Antibody Fv designs against a bacterial chemoreceptor zinc-binding domain-containing protein

Target, a bacterial chemoreceptor zinc-binding domain-containing protein: MDFDEAIKAHSAWKMKLSKYLKKPDGSLKASEIQVDNKCALGQWIYGEGAKHSSHAEFTTLKAEHARFHKAAAQVVQKADSGQDTSEETSLGAKSEFASASSSVVSAIMAIRRKAQ

Starting Fv, with heavy (HC) and light (LC) chains each numbered sequentially: VH: EVQLVESGGGLVQPGGSLRLSCAASGFTFSNSWMNWVRQAPGKGLEWVGEITTKPNGYTTHYAESVKGRFTISRDDSKNSLYLQMNSLKTEDTAVYYCARLQPFFFDDSYGGLDSAPWGQGTTVTVSS VL: DIVMTQTPLSLSVTPGQPASISCKSSQSLHYPALGDFLNWVLQKPGQSPQRLIYEGSYRYSGVPDRFSGSGSGTDFTLKISRVEAEDVGVYYCMQILGLPTFGQGTKLEIK

Modelled complex:
């Protein structure tokens, strides 16, 4: 996976979550969402991406991606209880979820620049 | 209120050196990627370079036109951004702005979004 | 590098009339659920650049609602529904997906 594919993977995962939050149907489980090594980006981080483990940008990506999955699990729990999640997930939101997502994107962009 | 204030511009001869500073306030400077952008007289905006944050390794990147001659640094304890310009050429004559260009989605400083994330600029003239 | 191409490079508009500026990128700036990595800025005469639109379509705080951004991917448009005298200046699109790059700028003048 190259770094353009890494951002696509994060984008696709967020889209899947966004669709679920609009119409929760039980297809996503918070306990599964919390795990950071099963999504495409997570598989890369713990697999081929680990060759970058000496770089601060990769260490940050790994940590922030884990934090993002934890925050996403909390948002799924909230949605499954029937609560509105738009305050956490909307563009410009101030939340653990929004902060972690932004940090993942900035870390991917930093790694991408280093590979160029 | 978000403010970026550049200083250190002036007149220098070709081959000379100059150091620009940018003082930041009103946002969490240490969380922000920072940029230098310049504008030659009568021309458009040209990105000069960037510096990332501590979690991202303080990595710098430069436009090809300045690579090897310009160095960006930051001091997060002083909320300050710097541009060291060496081996100056006449084509480096421009107004230099510091700017926050990469608003990676949010915090109070970015999510509330003010209308002035650019400084006022400092003028560098490279002339014999 | 991602190339940004603006059209037109110059506009002359009667006050109260609409204006439209096009920006095209050499590659897509869009990622689903992340948005578009495209900003619009305005530089008024004798002033530093100021932010107008982020993520293709969202206004920065303090920007009048007569400004709107639209488009996605590679094609973006900035519209001013009714041009006012204070809108005079040069409009730039800028991408931040890669190393930042600007369009050539579009100079807006009052006729």
């Amino acid at each position: 996976m190259d770094f353009d594919e890494a951002i696509k993977a994060h984008s696709a995962w967020k889209m899947k979550l966004s669709k679920y939050l609009k119409k929760p149907d039980g297809s996503l489980k918070a306990s599964e969402i919390q795990v950071d090594n099963k999504c495409a980006l997570g598989q890369w981080i713990y697999g081929e991406g680990a060759k970058h483990s000496s770089h601060a940008e990769f260490t940050t990506l790994k940590a922030e991606h884990a934090r993002f999955h934890k925050a996403a699990a909390q948002v799924v729990q909230k949605a499954d209880s029937g609560q509105d999640t738009s305050e956490e997930t909307s563009l410009g939101a101030k939340s653990e979820f929004a902060s972690a997502s932004s940090s993942v994107v900035s870390a991917i962009m930093a790694i991408r620049r280093k590979a160029q | 209120e978000v403010q970026l204030v550049e200083s250190g511009g002036g007149l220098v001869q070709p081959g000379g050196s100059l150091r620009l500073s940018c003082a930041a306030s009103g946002f969490t400077f240490s969380n922000s990627w920072m940029n230098w952008v310049r504008q030659a007289p009568g021309k458009g905006l040209e990105w000069v370079g960037e510096i990332t944050t501590k979690p991202n390794g303080y990595t710098t990147h430069y436009a090809e036109s300045v690579k090897g001659r310009f160095t960006i640094s930051r001091d997060d304890s002083k909320n300050s951004l710097y541009l060291q310009m060496n081996s100056l050429k006449t084509e480096d004559t421009a107004v230099y702005y510091c700017a926050r260009l990469q608003p990676f989605f949010f915090d109070d400083s970015y999510g509330g979004l003010d209308s002035a994330p650019w400084g006022q600029g400092t003028t560098v003239t490279v002339s014999s | 590098d991602i190339v940004m191409t603006q059209t037109p490079l110059s506009l002359s508009v009667t006050p109260g009339q609409p204006a439209s500026i096009s920006c095209k990128s050499s590659q897509s700036l869009h990622y689903p659920a992340l948005g578009d990595f495209l900003n619009w800025v305005l530089q008024k005469p004798g002033q530093s650049p100021q932010r107008l639109i982020y993520e293709g379509s969202y206004r920065y705080s303090g920007v009048p609602d007569r400004f709107s951004g639209s488009g996605s991917g590679t094609d973006f448009t900035l519209k001013i529904s009714r041009v006012e005298a204070e809108d005079v200046g040069v409009y730039y699109c800028m991408q931040i997906l890669g190393l930042p790059t600007f369009g050539q700028g579009t100079k807006l003048e009052i006729k």

All structures and binding effects here are computed predictions, not measurements.

1. LC Gly98→Glu adds a side chain in CDR-L3, where the backbone hydrogen-bonds to target Arg113. The design is about level by the score, so the starting Fv remains the working design. The glutamate keeps that bond, forms a salt bridge with target Arg112 and hydrogen-bonds to Gln116. The cost of desolvating and ordering it may cancel these gains.

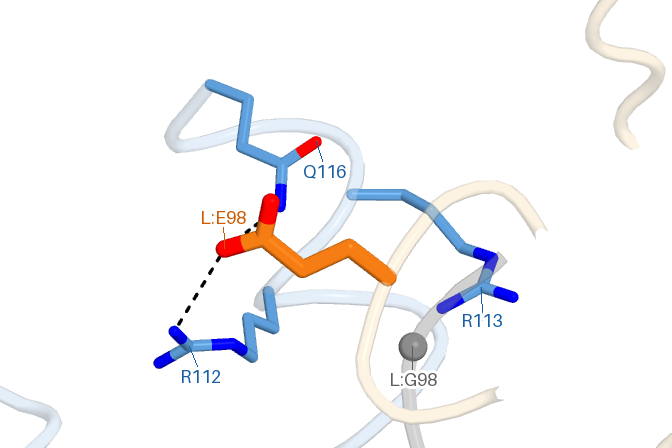
LC Gly98→Glu with target Arg112, Arg113 and Gln116, showing the old residue in gray, the new in orange and the target in blue. These views use one predicted model apiece and draw its polar contacts as dashes; the discussion ignores those that don't recur across predictions.

2. LC Tyr31→Ala removes a CDR-L1 ring that lies against target Ile7, Lys8 and Ser11. By the score, this is far inferior. No reliable pose emerges, but a methyl group probably cannot cover the helix surface that the ring does.

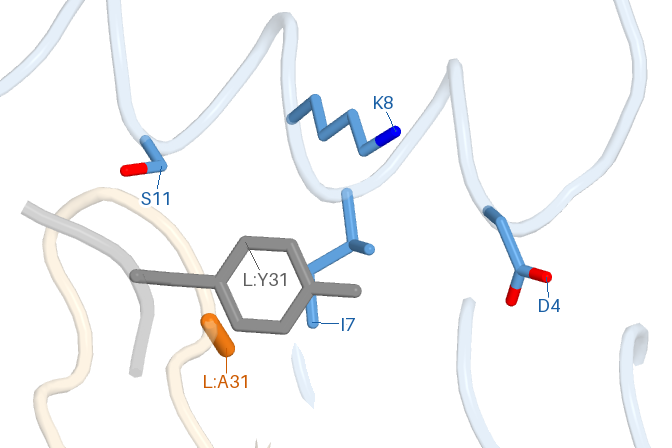
LC Tyr31→Ala, overlaid on the earlier pose, with target Ile7, Lys8 and Ser11.

3. LC Leu34→Thr alters a CDR-L1 residue nestled among target Ile7, His10, Ser11, Lys14 and Val105. The result is far inferior to the working design, and its placement is uncertain. Threonine is shorter and more polar, and likely underfills this space between target helices.

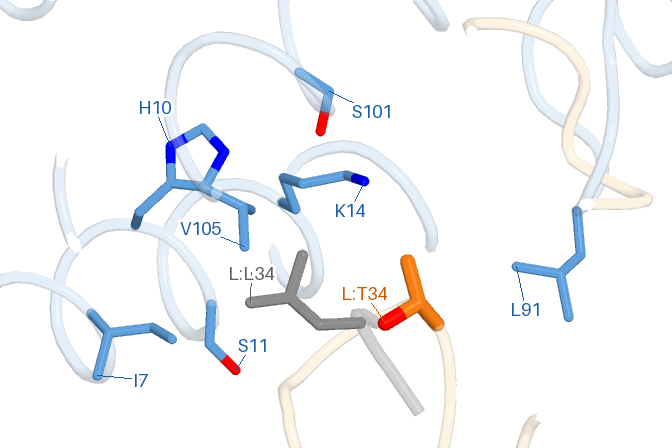
LC Leu34→Thr on the earlier pose, among target Ile7, His10, Ser11, Lys14 and Val105.

4. LC Gly98→Lys puts a positive charge where the backbone bonds to target Arg113. The score marks it as far inferior. The complex cannot be modelled with confidence, though repulsion from target Arg112 and Arg113 would explain why glutamate is tolerated here and lysine is not.

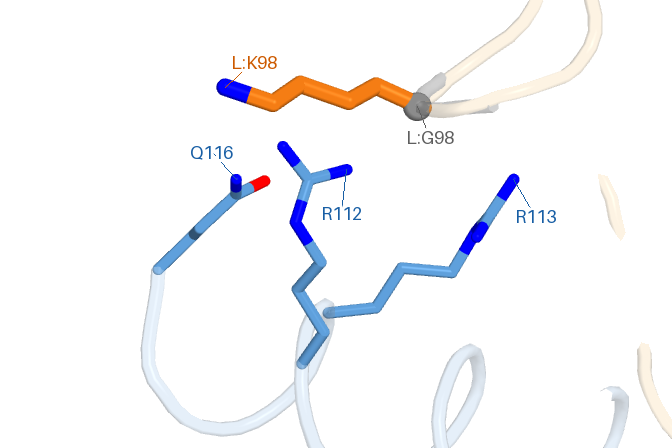
LC Gly98→Lys on the earlier pose, near target Arg112, Arg113 and Gln116.

5. LC Ala33→Asn/LC Leu97→Gln changes a CDR-L1 contact with target Lys14 and Met15 and a CDR-L3 contact with target Met109. This design is far inferior and has no dependable pose. Polar amides may suit the methionine surfaces poorly, but either replacement could be responsible.

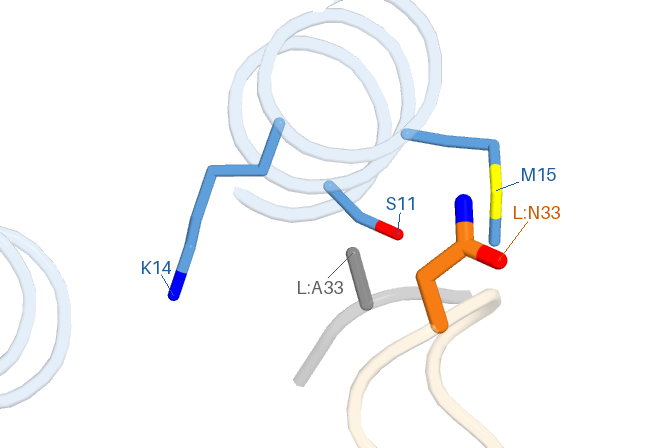
LC Ala33→Asn on the earlier pose, beside target Ser11, Lys14 and Met15.

6. HC Glu50→Ala/LC Ile96→Val shortens the CDR-H2 salt-bridge partner of target Arg113 and a CDR-L3 residue that grazes the same arginine. The pair proves far inferior by the score. Its contacts are uncertain. Leaving the arginine without a countercharge is the likelier cause, although neither replacement is tested alone.

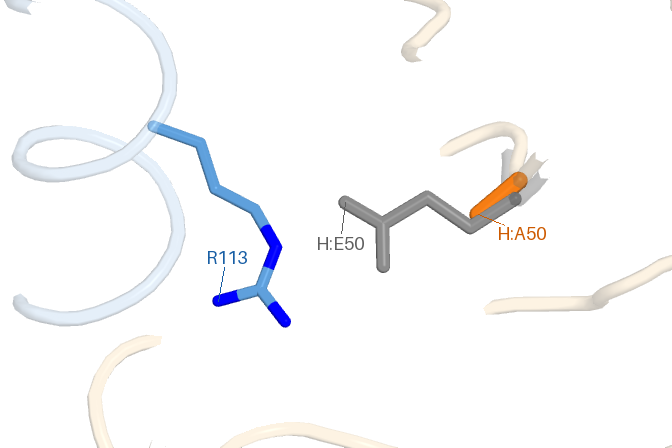
HC Glu50→Ala on the earlier pose, with target Arg113.

7. HC Trp33→Asp/HC Phe106→Thr replaces two aromatics. The first, in CDR-H1, rests on target Met109, Ala110 and Arg113, while the second, in CDR-H3, only brushes target Ser102. The outcome is far inferior, with no trustworthy pose. Losing the broad indole surface plausibly matters most, but the effects cannot be separated.

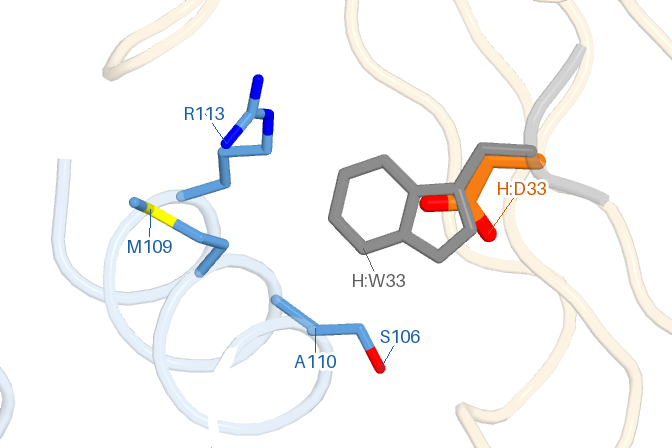
HC Trp33→Asp on the earlier pose, facing target Ser106, Met109, Ala110 and Arg113.

8. LC Tyr31→Asp/LC Phe37→Ile exchanges two CDR-L1 rings, one against target Ile7, Lys8 and Ser11, the other against target Val105 and Met109. By the score the design is inferior. Its binding mode is unresolved, but both replacements would be expected to cover less of the target's nonpolar surface.

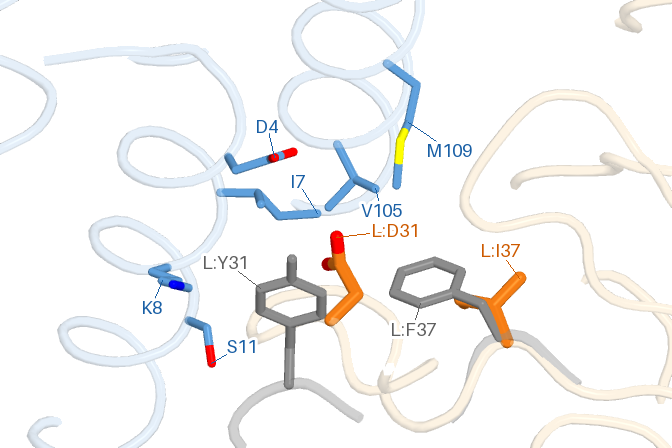
LC Tyr31→Asp/LC Phe37→Ile on the earlier pose, with target Ile7, Lys8, Ser11, Val105 and Met109.

9. HC Pro55→Lys/HC Gly112→Lys changes a CDR-H2 residue that touches target Thr60 and bonds to it through the backbone, plus a CDR-H3 residue with no lasting target contact. This is superior by the score and becomes the working design. HC Lys55 keeps the proline's contacts, and HC Lys112 finds no steady partner. Meanwhile, HC Phe104 trades target Ser106 and Met109 for Leu91, and HC Phe106 settles against target Val105 and Ser106. A rearranged CDR-H3 may help, but the lysines' own contacts do not explain the gain.

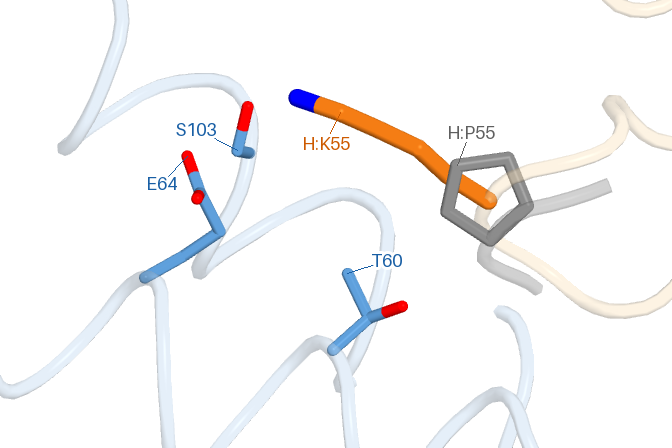
HC Pro55→Lys with target Thr60, Glu64 and Ser103.

10. LC Tyr31→Ile/LC Leu99→Ile alters the ring on target Ile7, Lys8 and Ser11 and a CDR-L3 contact with target Arg113. The combination is inferior to the new working design. LC Ile99 still meets the arginine, but LC Ile31 reaches only target Ile7, and LC Ala33 loses target Lys14. Reduced CDR-L1 coverage is the probable cause.

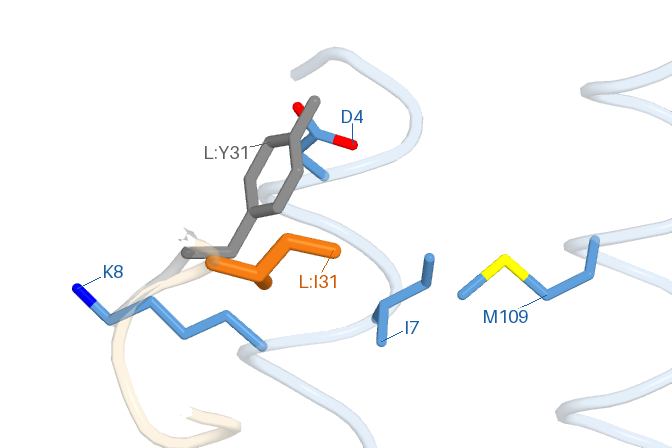
LC Tyr31→Ile with target Asp4, Ile7, Lys8 and Met109, the previous binder overlaid on the new pose.

11. LC Pro100→Gly replaces a CDR-L3 residue in marginal contact with target Arg113. It comes out inferior by the score. The glycine makes no persistent contact, and LC Leu34 parts from target Ile7. Proline may serve mainly to hold the loop in shape.

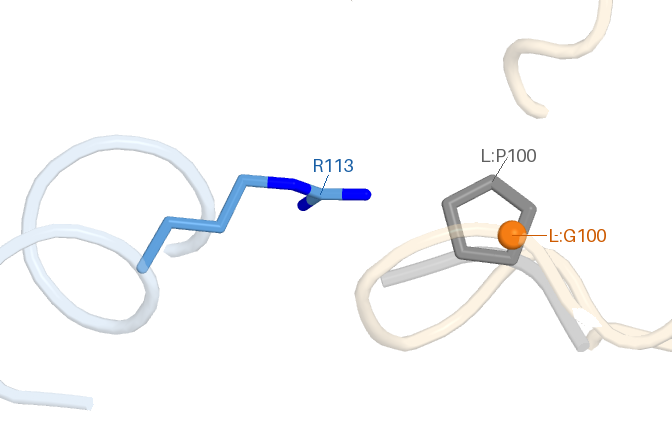
LC Pro100→Gly near target Arg113.

12. LC Tyr31→Phe/LC Pro32→Lys removes the hydroxyl from the ring on target Ile7, Lys8 and Ser11, and replaces a neighbor that touches target Met15 and bonds through its backbone to Ser11. The design is far inferior. The pose shifts, with LC Phe31 meeting target Ile7 and Arg112 and LC Lys32 making no stable contact. New hydrogen bonds from HC Trp33 and HC Asn56 to target Ser106 evidently do not compensate. Losing the proline may reshape CDR-L1, though the hydroxyl could also matter.

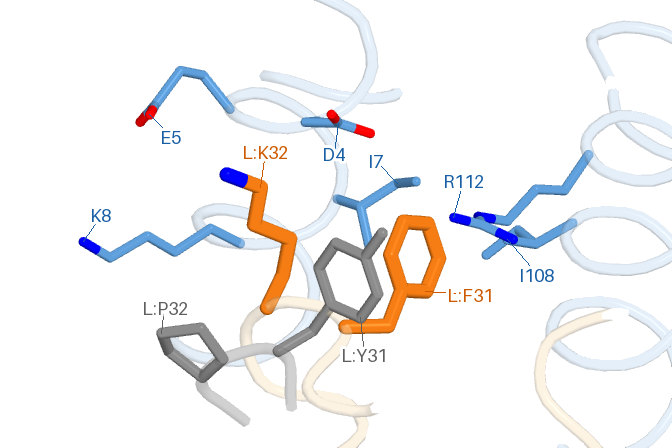
LC Tyr31→Phe/LC Pro32→Lys with target Ile7, Lys8 and Arg112, the previous binder overlaid on the new pose.

13. HC Asn56→Leu makes a CDR-H2 contact with target Ala110 nonpolar. Superior by the score, it is carried forward. Leucine spans target Glu57, Thr60, Ser106, Ala107 and Ala110, probably filling the space between helices better than the amide. HC Trp33 now hydrogen-bonds to target Ser106 and LC Leu97 regains target Met109, while CDR-H3 gives up contacts with target Leu91 and Val105.

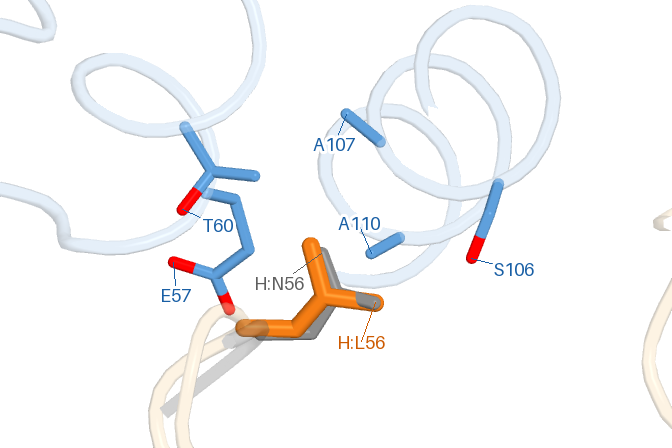
HC Asn56→Leu among target Glu57, Thr60, Ser106, Ala107 and Ala110.

14. HC Ser109→Pro/LC Gly98→Glu changes a CDR-H3 residue without steady target contact and the glycine bonded to target Arg113. The score is essentially unchanged, and the working design stays. The proline gains no contact, while the glutamate keeps the backbone bond and pairs with target Arg112. As in design 1, that salt bridge appears to bring little net benefit.

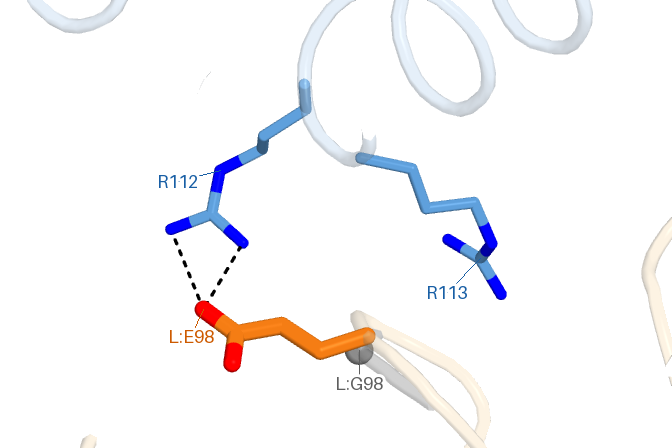
LC Gly98→Glu beside target Arg112 and Arg113.

15. LC Leu97→Ser shrinks the CDR-L3 side chain lying on target Met109. This replacement is inferior by the score. Serine makes a backbone hydrogen bond to target Arg112 but loses the methionine. LC Leu34 also loses target Lys14, while HC Phe105 gains target Ser102. The lost hydrophobic packing seems to outweigh the additions.

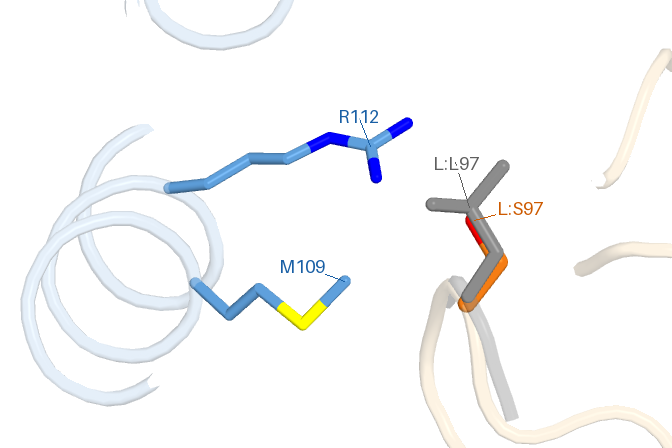
LC Leu97→Ser with target Met109 and Arg112.

16. HC Tyr110→Gly/LC Gly98→Ser removes a CDR-H3 ring that skims target Ala93 and adds a small side chain where the backbone bonds to target Arg113. The pair is superior by the score and is kept. HC Gly110 only grazes target Lys94, and LC Ser98 retains the backbone bond. Elsewhere, HC Pro103 meets target Met109, LC Leu34 touches target Ile7, and the LC Leu97 backbone bonds to target Arg112. The loops may seat better, but neither replacement can be credited alone.

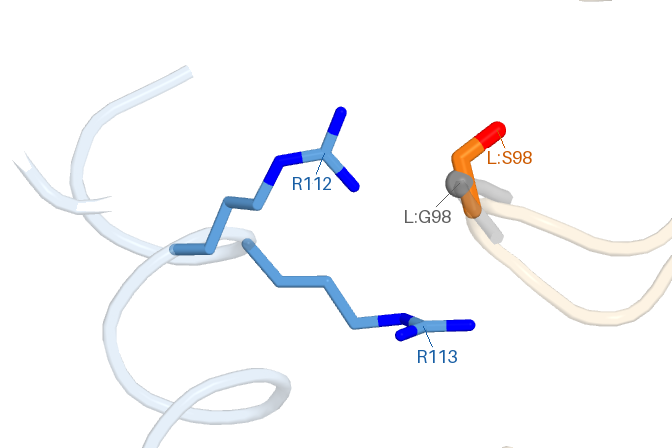
LC Gly98→Ser with target Arg112 and Arg113.

Design 16 is the best overall and is far superior to the start by the score, with a confidently predicted interface. It carries HC Pro55→Lys/HC Asn56→Leu/HC Tyr110→Gly/HC Gly112→Lys/LC Gly98→Ser.

Final Fv: VH: EVQLVESGGGLVQPGGSLRLSCAASGFTFSNSWMNWVRQAPGKGLEWVGEITTKKLGYTTHYAESVKGRFTISRDDSKNSLYLQMNSLKTEDTAVYYCARLQPFFFDDSGGKLDSAPWGQGTTVTVSS VL: DIVMTQTPLSLSVTPGQPASISCKSSQSLHYPALGDFLNWVLQKPGQSPQRLIYEGSYRYSGVPDRFSGSGSGTDFTLKISRVEAEDVGVYYCMQILSLPTFGQGTKLEIK

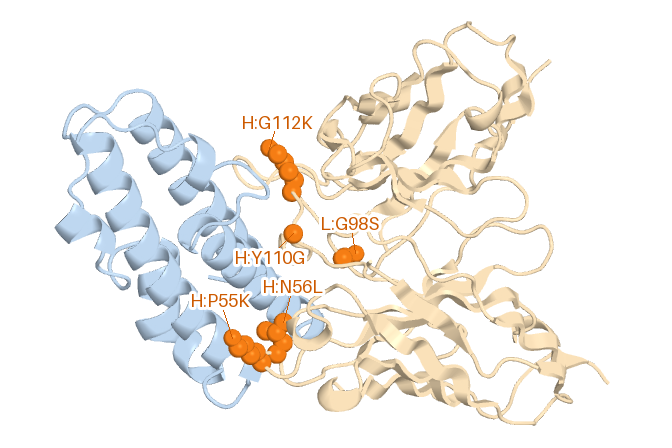
The final complex, with the target in pale blue, the binder in pale orange and side chains that differ from the start as orange spheres.

The predictions favor broad nonpolar coverage of this target's helices. On the helix carrying target Ile7, Ser11 and Lys14, they prefer tyrosine at LC 31 and leucine at LC 34, with LC Pro32 and LC Ala33 supported only by paired replacements. Around target Met109 and Ala110, they favor leucines at LC 97 and HC 56, and probably the rings of HC Trp33 and LC Phe37. Target Arg113 appears to want an acidic partner at HC 50 and a backbone hydrogen bond from LC 98, where glycine, serine and glutamate all fit. An extra salt bridge to target Arg112 adds little to predicted binding. The predictions argue against lysine at LC 98, glycine in place of LC Pro100, and smaller or more polar side chains at the main packing positions.